User: The target is glutathione peroxidase from Erythrobacteraceae.

Target sequence: MTDDTKAEETKPQTPPMQLSVNPKSQHFDVDVLQRGVGIKFKDRVRTDIEEYNIPEGWVRVQAGKTVDRNGNPLTLKLNGPVEAWFEDLGDNPPVAKAG

Starting binder: SKHIITVEAKTAEEFERKMDKALEEVLRIIKENGIKYVRVIYFPIDENGKSDPQEVIIPSESIESLLKHFIKLAKEGDVNKVIIDLSGDYKDYQ

Here is the predicted structure of the unmutated complex.
Amino acid sequence: MTDDTKAEETKPQTPPMQLSVNPKSQHFDVDVLQRGVGIKFKDRVRTDIEEYNIPEGWVRVQAGKTVDRNGNPLTLKLNGPVEAWFEDLGDNPPVAKAG
Amino acid sequence: SKHIITVEAKTAEEFERKMDKALEEVLRIIKENGIKYVRVIYFPIDENGKSDPQEVIIPSESIESLLKHFIKLAKEGDVNKVIIDLSGDYKDYQ
Repeated sequence: MTDDTKAEETKPQTPPMQLSVNPKSQHFDVDVLQRGVGIKFKDRVRTDIEEYNIPEGWVRVQAGKTVDRNGNPLTLKLNGPVEAWFEDLGDNPPVAKAG
Repeated sequence: SKHIITVEAKTAEEFERKMDKALEEVLRIIKENGIKYVRVIYFPIDENGKSDPQEVIIPSESIESLLKHFIKLAKEGDVNKVIIDLSGDYKDYQ
């Protein structure tokens, strides 16, 4: 009898495979974002990433203060390996990566 | 071809020098021709060598900010080629 072993206190140990800070994106997830998500792109930790996709291997980064023709912040898509982890899990958290 | 400027380099230092010169030319062309929108194609570097050119169309007022940001991306190993296309009237997609 182990069907009652799923405790609410068990939270995901790795971030989702795709995530966006843009509230209009289907990949926006405030519960995930509130935990803090560290992102490594091509072996470098980045803090300018607005969206990532781990299986496809891309990120969208802020283009500084550049805006598009509608006045929205411009993002630029970059290709390469992506890894992500929750910042609330201390040292050496489990890492989401392509595999 | 008359209003297309390409910046491509093997090193970030060379990219920065070429982009600084390109920016001077881009701004001159924009002013002389009253260009309102600029098409920019950039080539993200992929460790597996895949080419995935990306396109943005921006107001000409934003071009300096964007091109300087590409210098930053080149220093981070993210981009090594940018094409700046000033030859068209890029009306909005809706």

Model: All structures and binding effects here are computed rather than measured, so they may be mistaken.

User: In round one, do P59K and E76Q make the binder stick better than the starting reference?

Model: No, predicted binding stays roughly where it was, so neither is kept. Binder Pro59 rests against target Asp68 and Arg69, whereas lysine only grazes Arg69. Binder Gln76 trades glutamate's salt bridge with target Arg44 for a hydrogen bond from its own backbone.

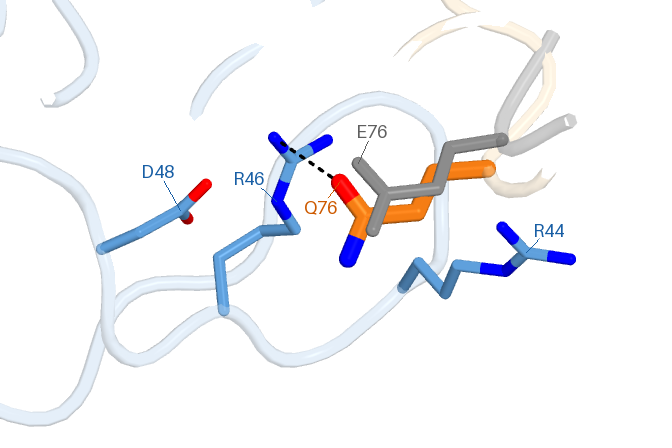
E76Q near target Arg44, Arg46 and Asp48, with the old side chain gray, the new one orange and target residues blue. Dashes in these pictures mark polar contacts in a single prediction; the text counts only contacts that most of the models share.

User: Identify the impact of L73I on binding strength.

Model: Predicted strength is essentially unaffected, and leucine stays. In the binder's second helix, Leu73 lies against target Leu78, while isoleucine only brushes target Leu76 and Leu78. Binder Lys72 also comes near the similarly charged target Arg46.

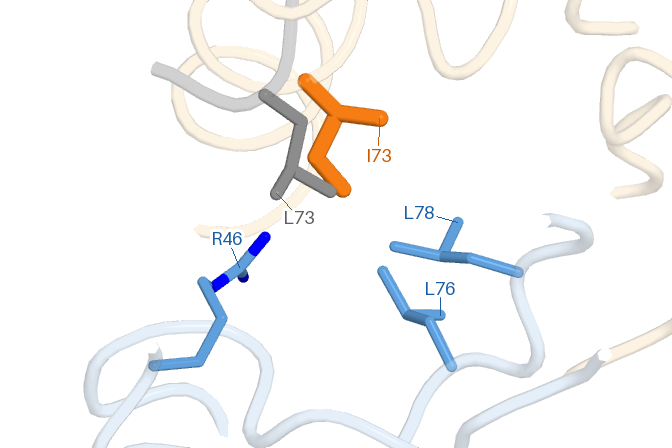
L73I beside target Arg46, Leu76 and Leu78.

User: True or false: with H69V, the binder no longer binds as well as the reference.

Model: False; it is predicted to bind better, and Val69 enters the reference. This helix position loses histidine's hydrogen bonds to the backbone of target Gln62 and Gly64 but still touches Ala63. Binder Leu73 gains target Val61, while binder Gln54 and Ser65 let go of target Lys77 and Thr66. A compact nonpolar side chain may fit here better than a polar ring.

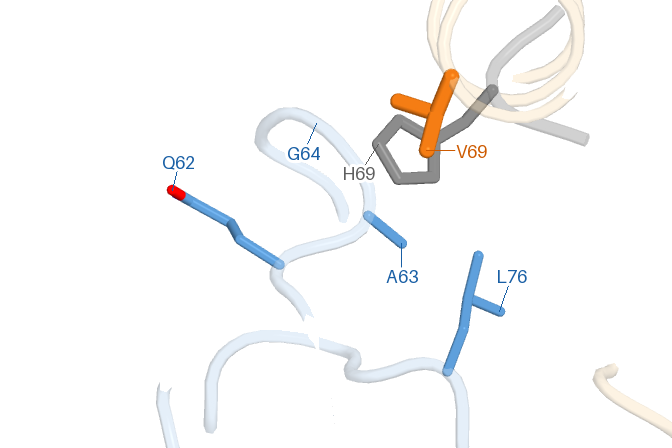
H69V among target Gln62, Ala63, Gly64 and Leu76.

User: Do L73Y and D78I improve binding?

Model: No, they make predicted binding far worse and are dropped. Binder Tyr73 meets target Leu76 and Leu78 instead of Val61. Binder Ile78 still touches target Leu78 but loses aspartate's salt bridges to Lys42 and Arg46. Leaving those charges beside a nonpolar group may be costly, despite a new bridge from binder Glu76 to target Arg46, though neither change is isolated.

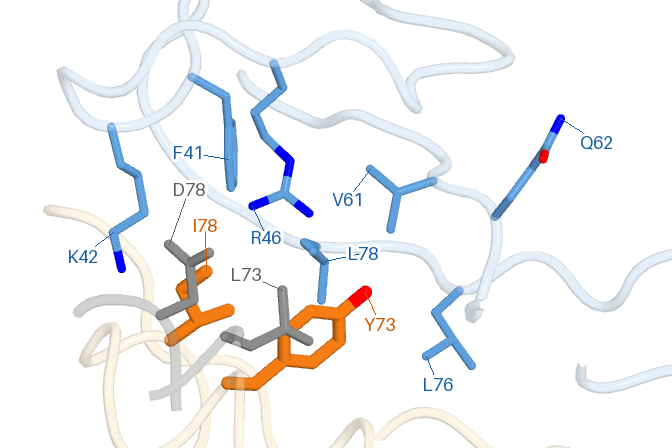
L73Y and D78I with target Lys42, Arg46, Val61, Leu76 and Leu78.

User: What is the impact of P44A?

Model: Modelled binding strength holds steady, so the reference stands. Proline and alanine both contact target Leu78 from the binder's second strand, suggesting the ring is dispensable.

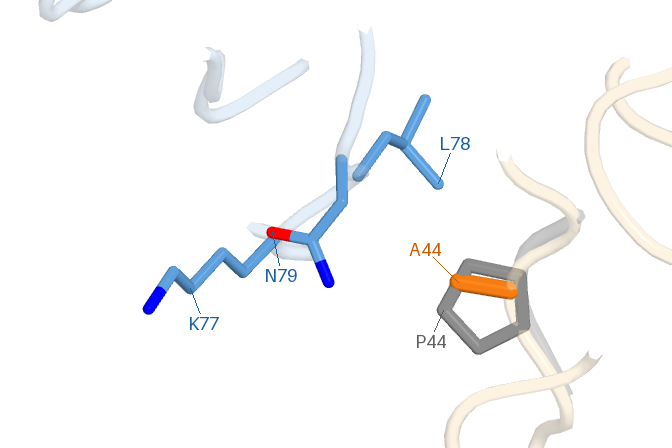
P44A next to target Lys77, Leu78 and Asn79.

User: True or false: I45V, E47H, E76A and D78Q together weaken binding.

Model: True, predicted binding is much weaker, and the set is discarded. Binder Val45 lacks isoleucine's backbone hydrogen bond to target Lys42, and binder residue 47 shifts from target Pro81 to Asn79 and Gly80. Binder Ala76 and Gln78 give up the salt bridges to target Arg44, Lys42 and Arg46. Losing partners for that positive patch is a plausible cause, but four changes share the result.

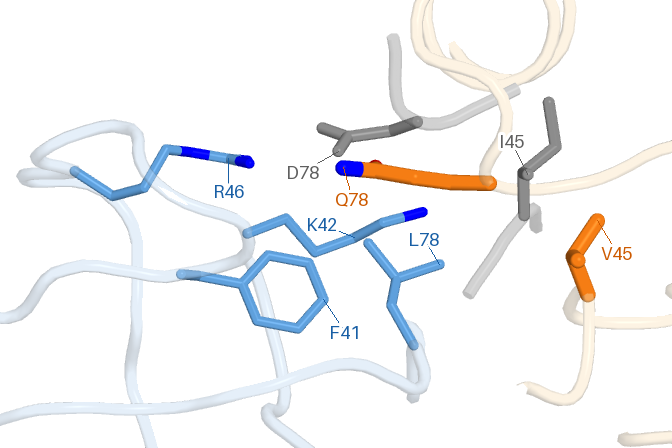
D78Q and I45V with target Phe41, Lys42, Arg46 and Leu78.

User: Does the binder stick better with S62E and D78N?

Model: Yes, predicted binding improves, and both carry forward. Where binder Ser62 touches target Thr66, glutamate lies against Val67 and hydrogen-bonds to its backbone. Binder Asn78 replaces aspartate's salt bridges with a hydrogen bond to target Lys42 and still touches Leu78, so a charge seems unnecessary here. Binder Asp52 also gains a salt bridge to target Lys77. Either change could supply the benefit.

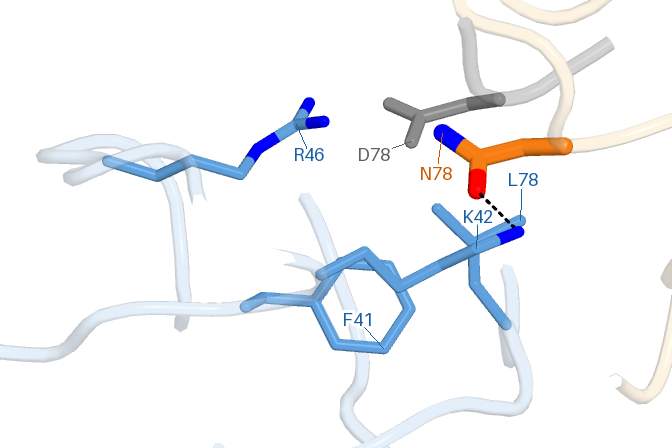
D78N with target Phe41, Lys42, Arg46 and Leu78.

User: Identify the effect of S65V with Q94F.

Model: Computed binding strength decreases, so neither stays. At the binder's tail, Phe94 settles against target Arg69, which glutamine only skims. However, binder Val65 loses the hydrogen bond that serine makes to target Thr66 in this reference, and binder Asp52 loses its bridge to target Lys77. Such losses may outweigh the added packing.

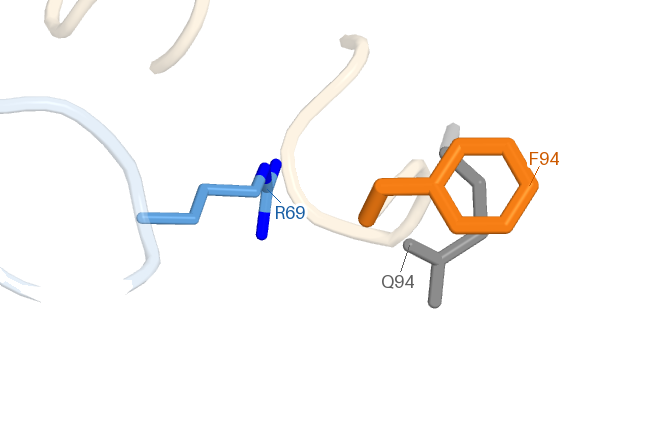
Q94F near target Arg69, with the old binder overlaid on the new pose.

User: True or false: with K2P, Y37D, P44A and I45V, binding falls below the reference.

Model: False; it is expected to bind better, and all four are adopted. Binder Asp37 keeps tyrosine's contact with target Arg69 and adds a salt bridge. Binder Val45 gains a backbone hydrogen bond to target Lys42, Ala44 loosens contact with target Asn79, and position 2 has no lasting target contact either way. Binder Ile58 also picks up target Leu74. The new polar pairings may help, but no single change can claim the gain.

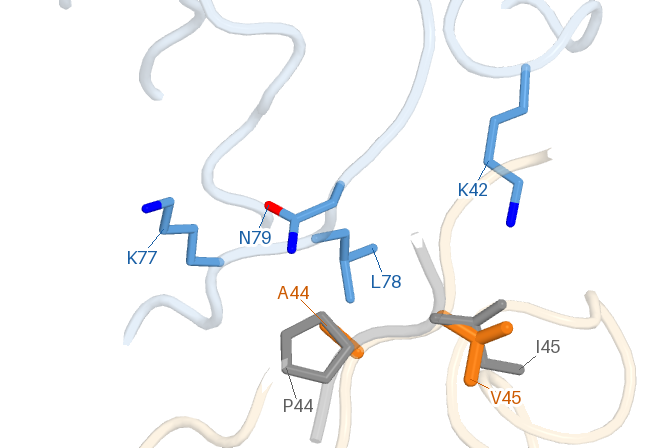
P44A and I45V by target Lys42, Lys77, Leu78 and Asn79.

User: Does P59F make it stick better?

Model: No, predicted binding is about level, and proline remains. Binder Phe59 keeps target Arg69 but not Asp68, while binder Asp37 and Ile58 lose packing against target Arg69 and Leu74. The larger ring brings no evident advantage.

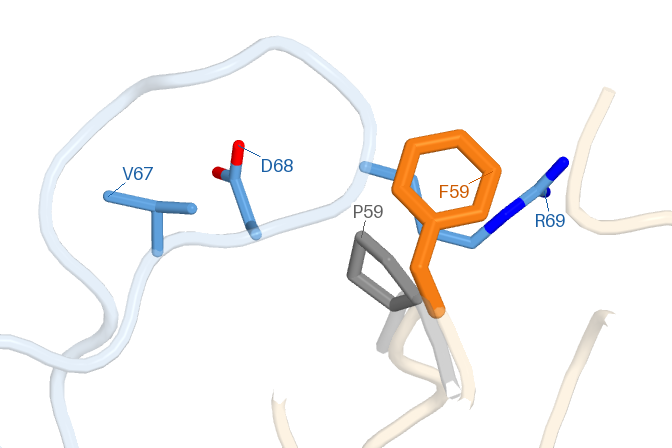
P59F alongside target Val67, Asp68 and Arg69.

User: How does E47Q affect binding strength?

Model: It is essentially unaffected in the predictions, so Glu47 stays. Both side chains lean on target Pro81 from a binder loop, a contact that apparently needs no charge.

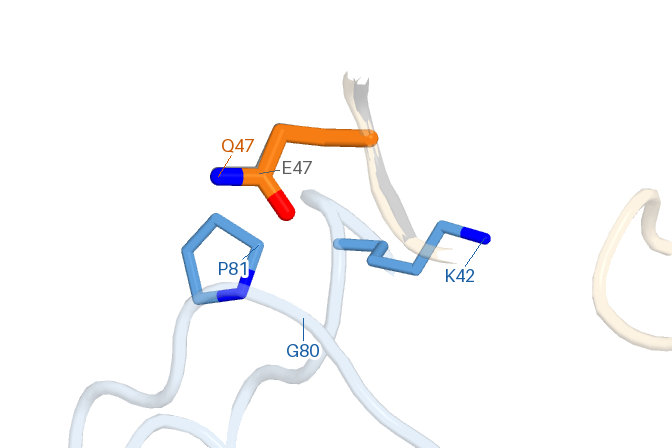
E47Q near target Lys42, Gly80 and Pro81.

User: True or false: this round's D37Y, R39P, D52E and S65N leave it binding less well.

Model: False; it is predicted to bind about as well, and the reference is unchanged. Binder Tyr37 touches target Arg69 without the salt bridge, which cautions against crediting that bridge for the earlier gain. Binder Glu52 preserves the hydrogen bond to target Asn79, while Asn65 loses serine's bond and just grazes target Thr66. Binder position 39 makes no stable target contact in either form.

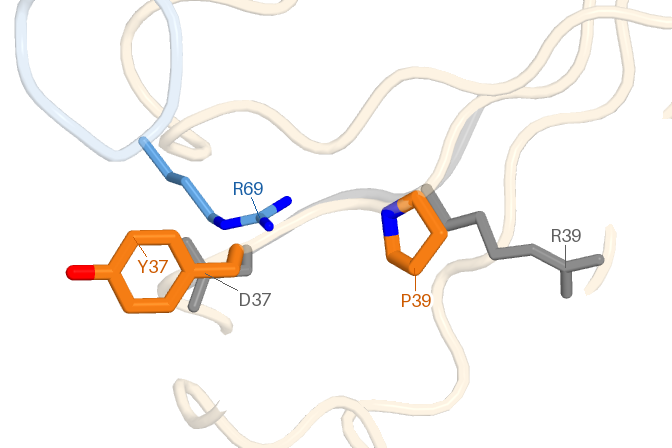
D37Y and R39P with target Arg69.

User: Do Q54M and S65D strengthen binding?

Model: No, modelled binding hardly moves, and neither is retained. Binder Met54 lies against target Lys77 as glutamine does. Binder Asp65 only brushes target Thr66, again suggesting that serine's hydrogen bond is expendable.

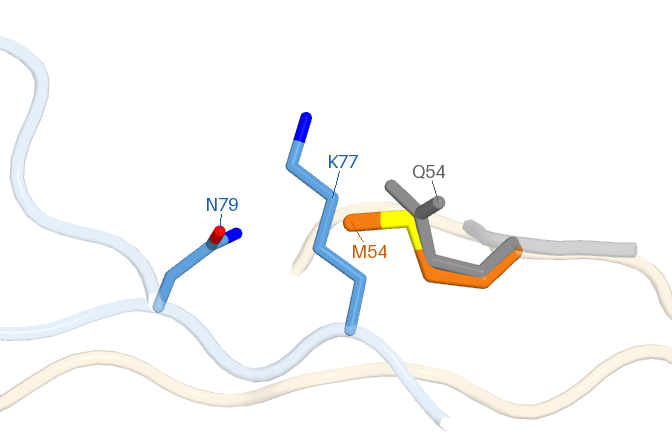
Q54M beside target Lys77 and Asn79.

User: Identify the impact of D52K and L73S.

Model: Predicted strength decreases, so both are rejected. Binder Lys52 loses aspartate's hydrogen bond to target Asn79, and the small, polar Ser73 loses leucine's hold on target Leu78. Either loss could matter, even though binder Ala44 now meets that target leucine.

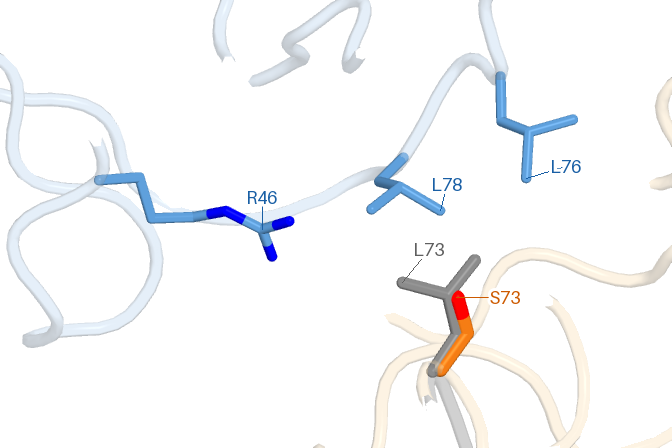
L73S with target Arg46, Leu76 and Leu78.

User: True or false: L73W binds less well than the reference.

Model: False; predicted binding is comparable, and leucine stays. Binder Trp73 extends beyond target Leu78 to Val61, Ala63 and Leu76. Meanwhile, binder Asp37 and Ile57 lose packing with target Arg69, and binder Ile58 with target Leu74, so gains and losses may cancel.

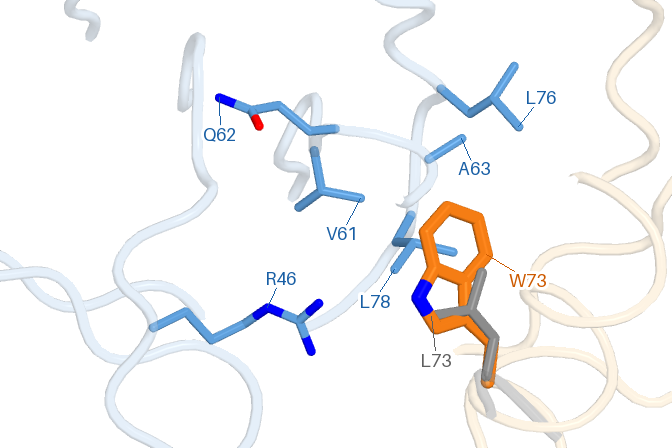
L73W among target Val61, Ala63, Leu76 and Leu78.

User: Does S65Q help the binder stick?

Model: No, computed binding remains similar, so serine is kept. Binder Gln65 exchanges the hydrogen bond to target Thr66 for contact with target Lys65 and a bond to its backbone, apparently an even trade.

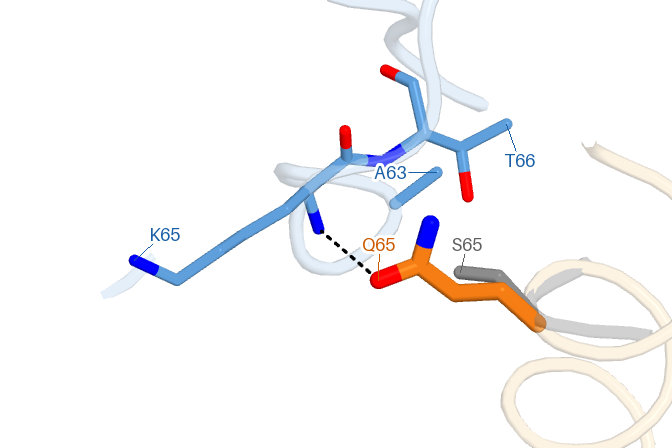
S65Q near target Ala63, Lys65 and Thr66.

User: What do Y42I and I58V do to binding strength?

Model: It is predicted to decrease, and the reference stands. Binder Tyr42 rests on target Leu76 and hydrogen-bonds to the Lys77 backbone, whereas isoleucine only skims Leu76. The shorter binder Val58 loosens contact with target Leu74, and binder Leu66 loses target Leu76. Thinner coverage of these leucines probably contributes, though this round cannot separate the changes.

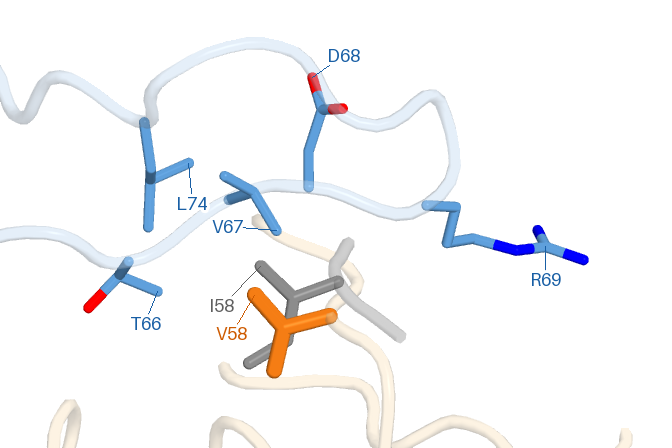
I58V with target Thr66, Val67, Asp68, Arg69 and Leu74.

User: True or false: V45G, I57Q, E62R and E76D reduce binding.

Model: True, predicted binding drops sharply, and none is kept. Binder Gly45 and Arg62 lose hydrogen bonds to target Lys42 and Val67. Binder Asp76 keeps its charge but seems too short for glutamate's salt bridges to target Arg44 and Arg46. Binder Gln57 swaps packing for a hydrogen bond with target Arg69, and contacts around target Asn79 rearrange. No one change can be singled out.

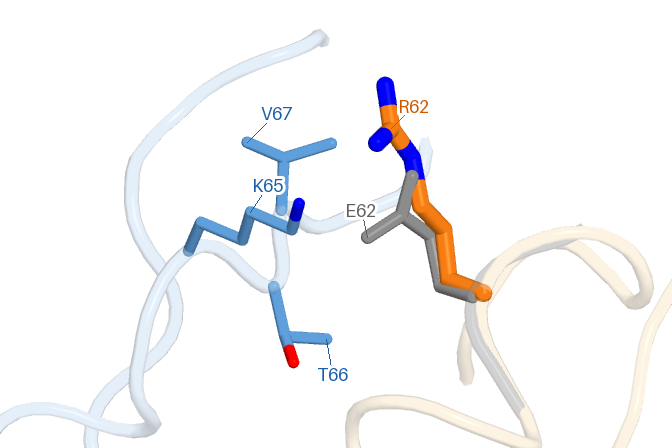
E62R beside target Lys65, Thr66 and Val67.

User: Does Y42L alone make the binder stick better?

Model: No, it makes predicted binding worse, so tyrosine stays. Binder Leu42 still contacts target Leu76 but has no hydroxyl to bond with the Lys77 backbone. Binder Gln54 bonds there instead, yet binder Ile58 and Leu66 lose target Leu74 and Leu76. Tyrosine therefore seems to support neighboring packing as well as its own contacts.

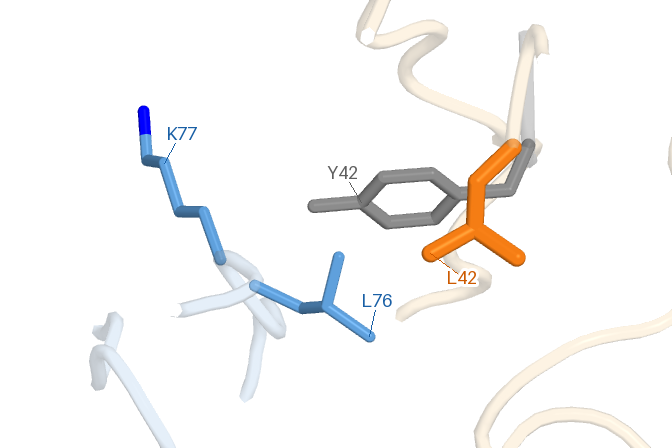
Y42L next to target Leu76 and Lys77.

User: Which design is best overall?

Model: The reference from round nine, which is predicted to bind far better than the start and has a confidently modelled interface. It carries K2P, Y37D, P44A, I45V, S62E, H69V and D78N.

Final binder: SPHIITVEAKTAEEFERKMDKALEEVLRIIKENGIKDVRVIYFAVDENGKSDPQEVIIPSEEIESLLKVFIKLAKEGNVNKVIIDLSGDYKDYQ

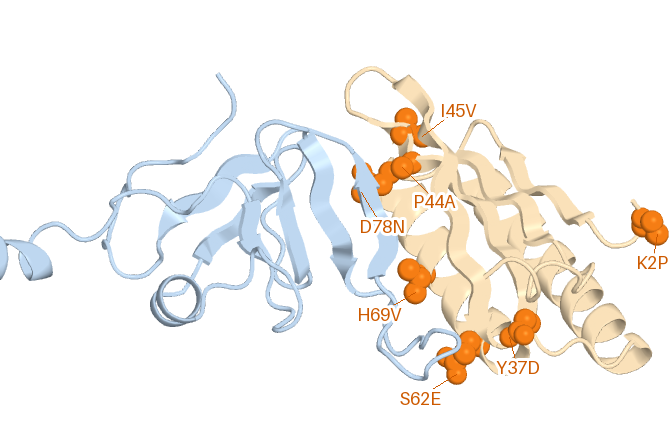
The final complex, with the target pale blue, the binder pale orange and side chains that differ from the start as orange spheres.

User: What does this target want from a binder?

Model: The predictions favor nonpolar cover for target Leu74, Leu76 and Leu78, supplied by binder Tyr42, Val56, Ile58, Leu66, Phe70 and Leu73. The clearest single-change evidence supports binder Tyr42, which combines a ring with a hydrogen-bonding tip, and compact Val69 against target Ala63. Binder position 73 accepts leucine, isoleucine or tryptophan.

They also favor polar partners of suitable reach for the target's positive patch: binder Glu76, with glutamine tolerated, toward target Arg44 and Arg46, and asparagine or aspartate at binder 78 toward target Lys42. Binder Glu62 against target Val67 and binder Asp37 against target Arg69 belong to improved combinations, though their individual value is unresolved. Binder positions 44, 47, 54 and 59 allow some variety, and 65 takes several polar side chains.

The predictions argue against replacing binder Tyr42 with an aliphatic residue. Less certainly, because those changes come in groups, they disfavor alanine or aspartate at 76, isoleucine or glutamine at 78, serine at 73, valine at 65, and positive charges at 52 or 62.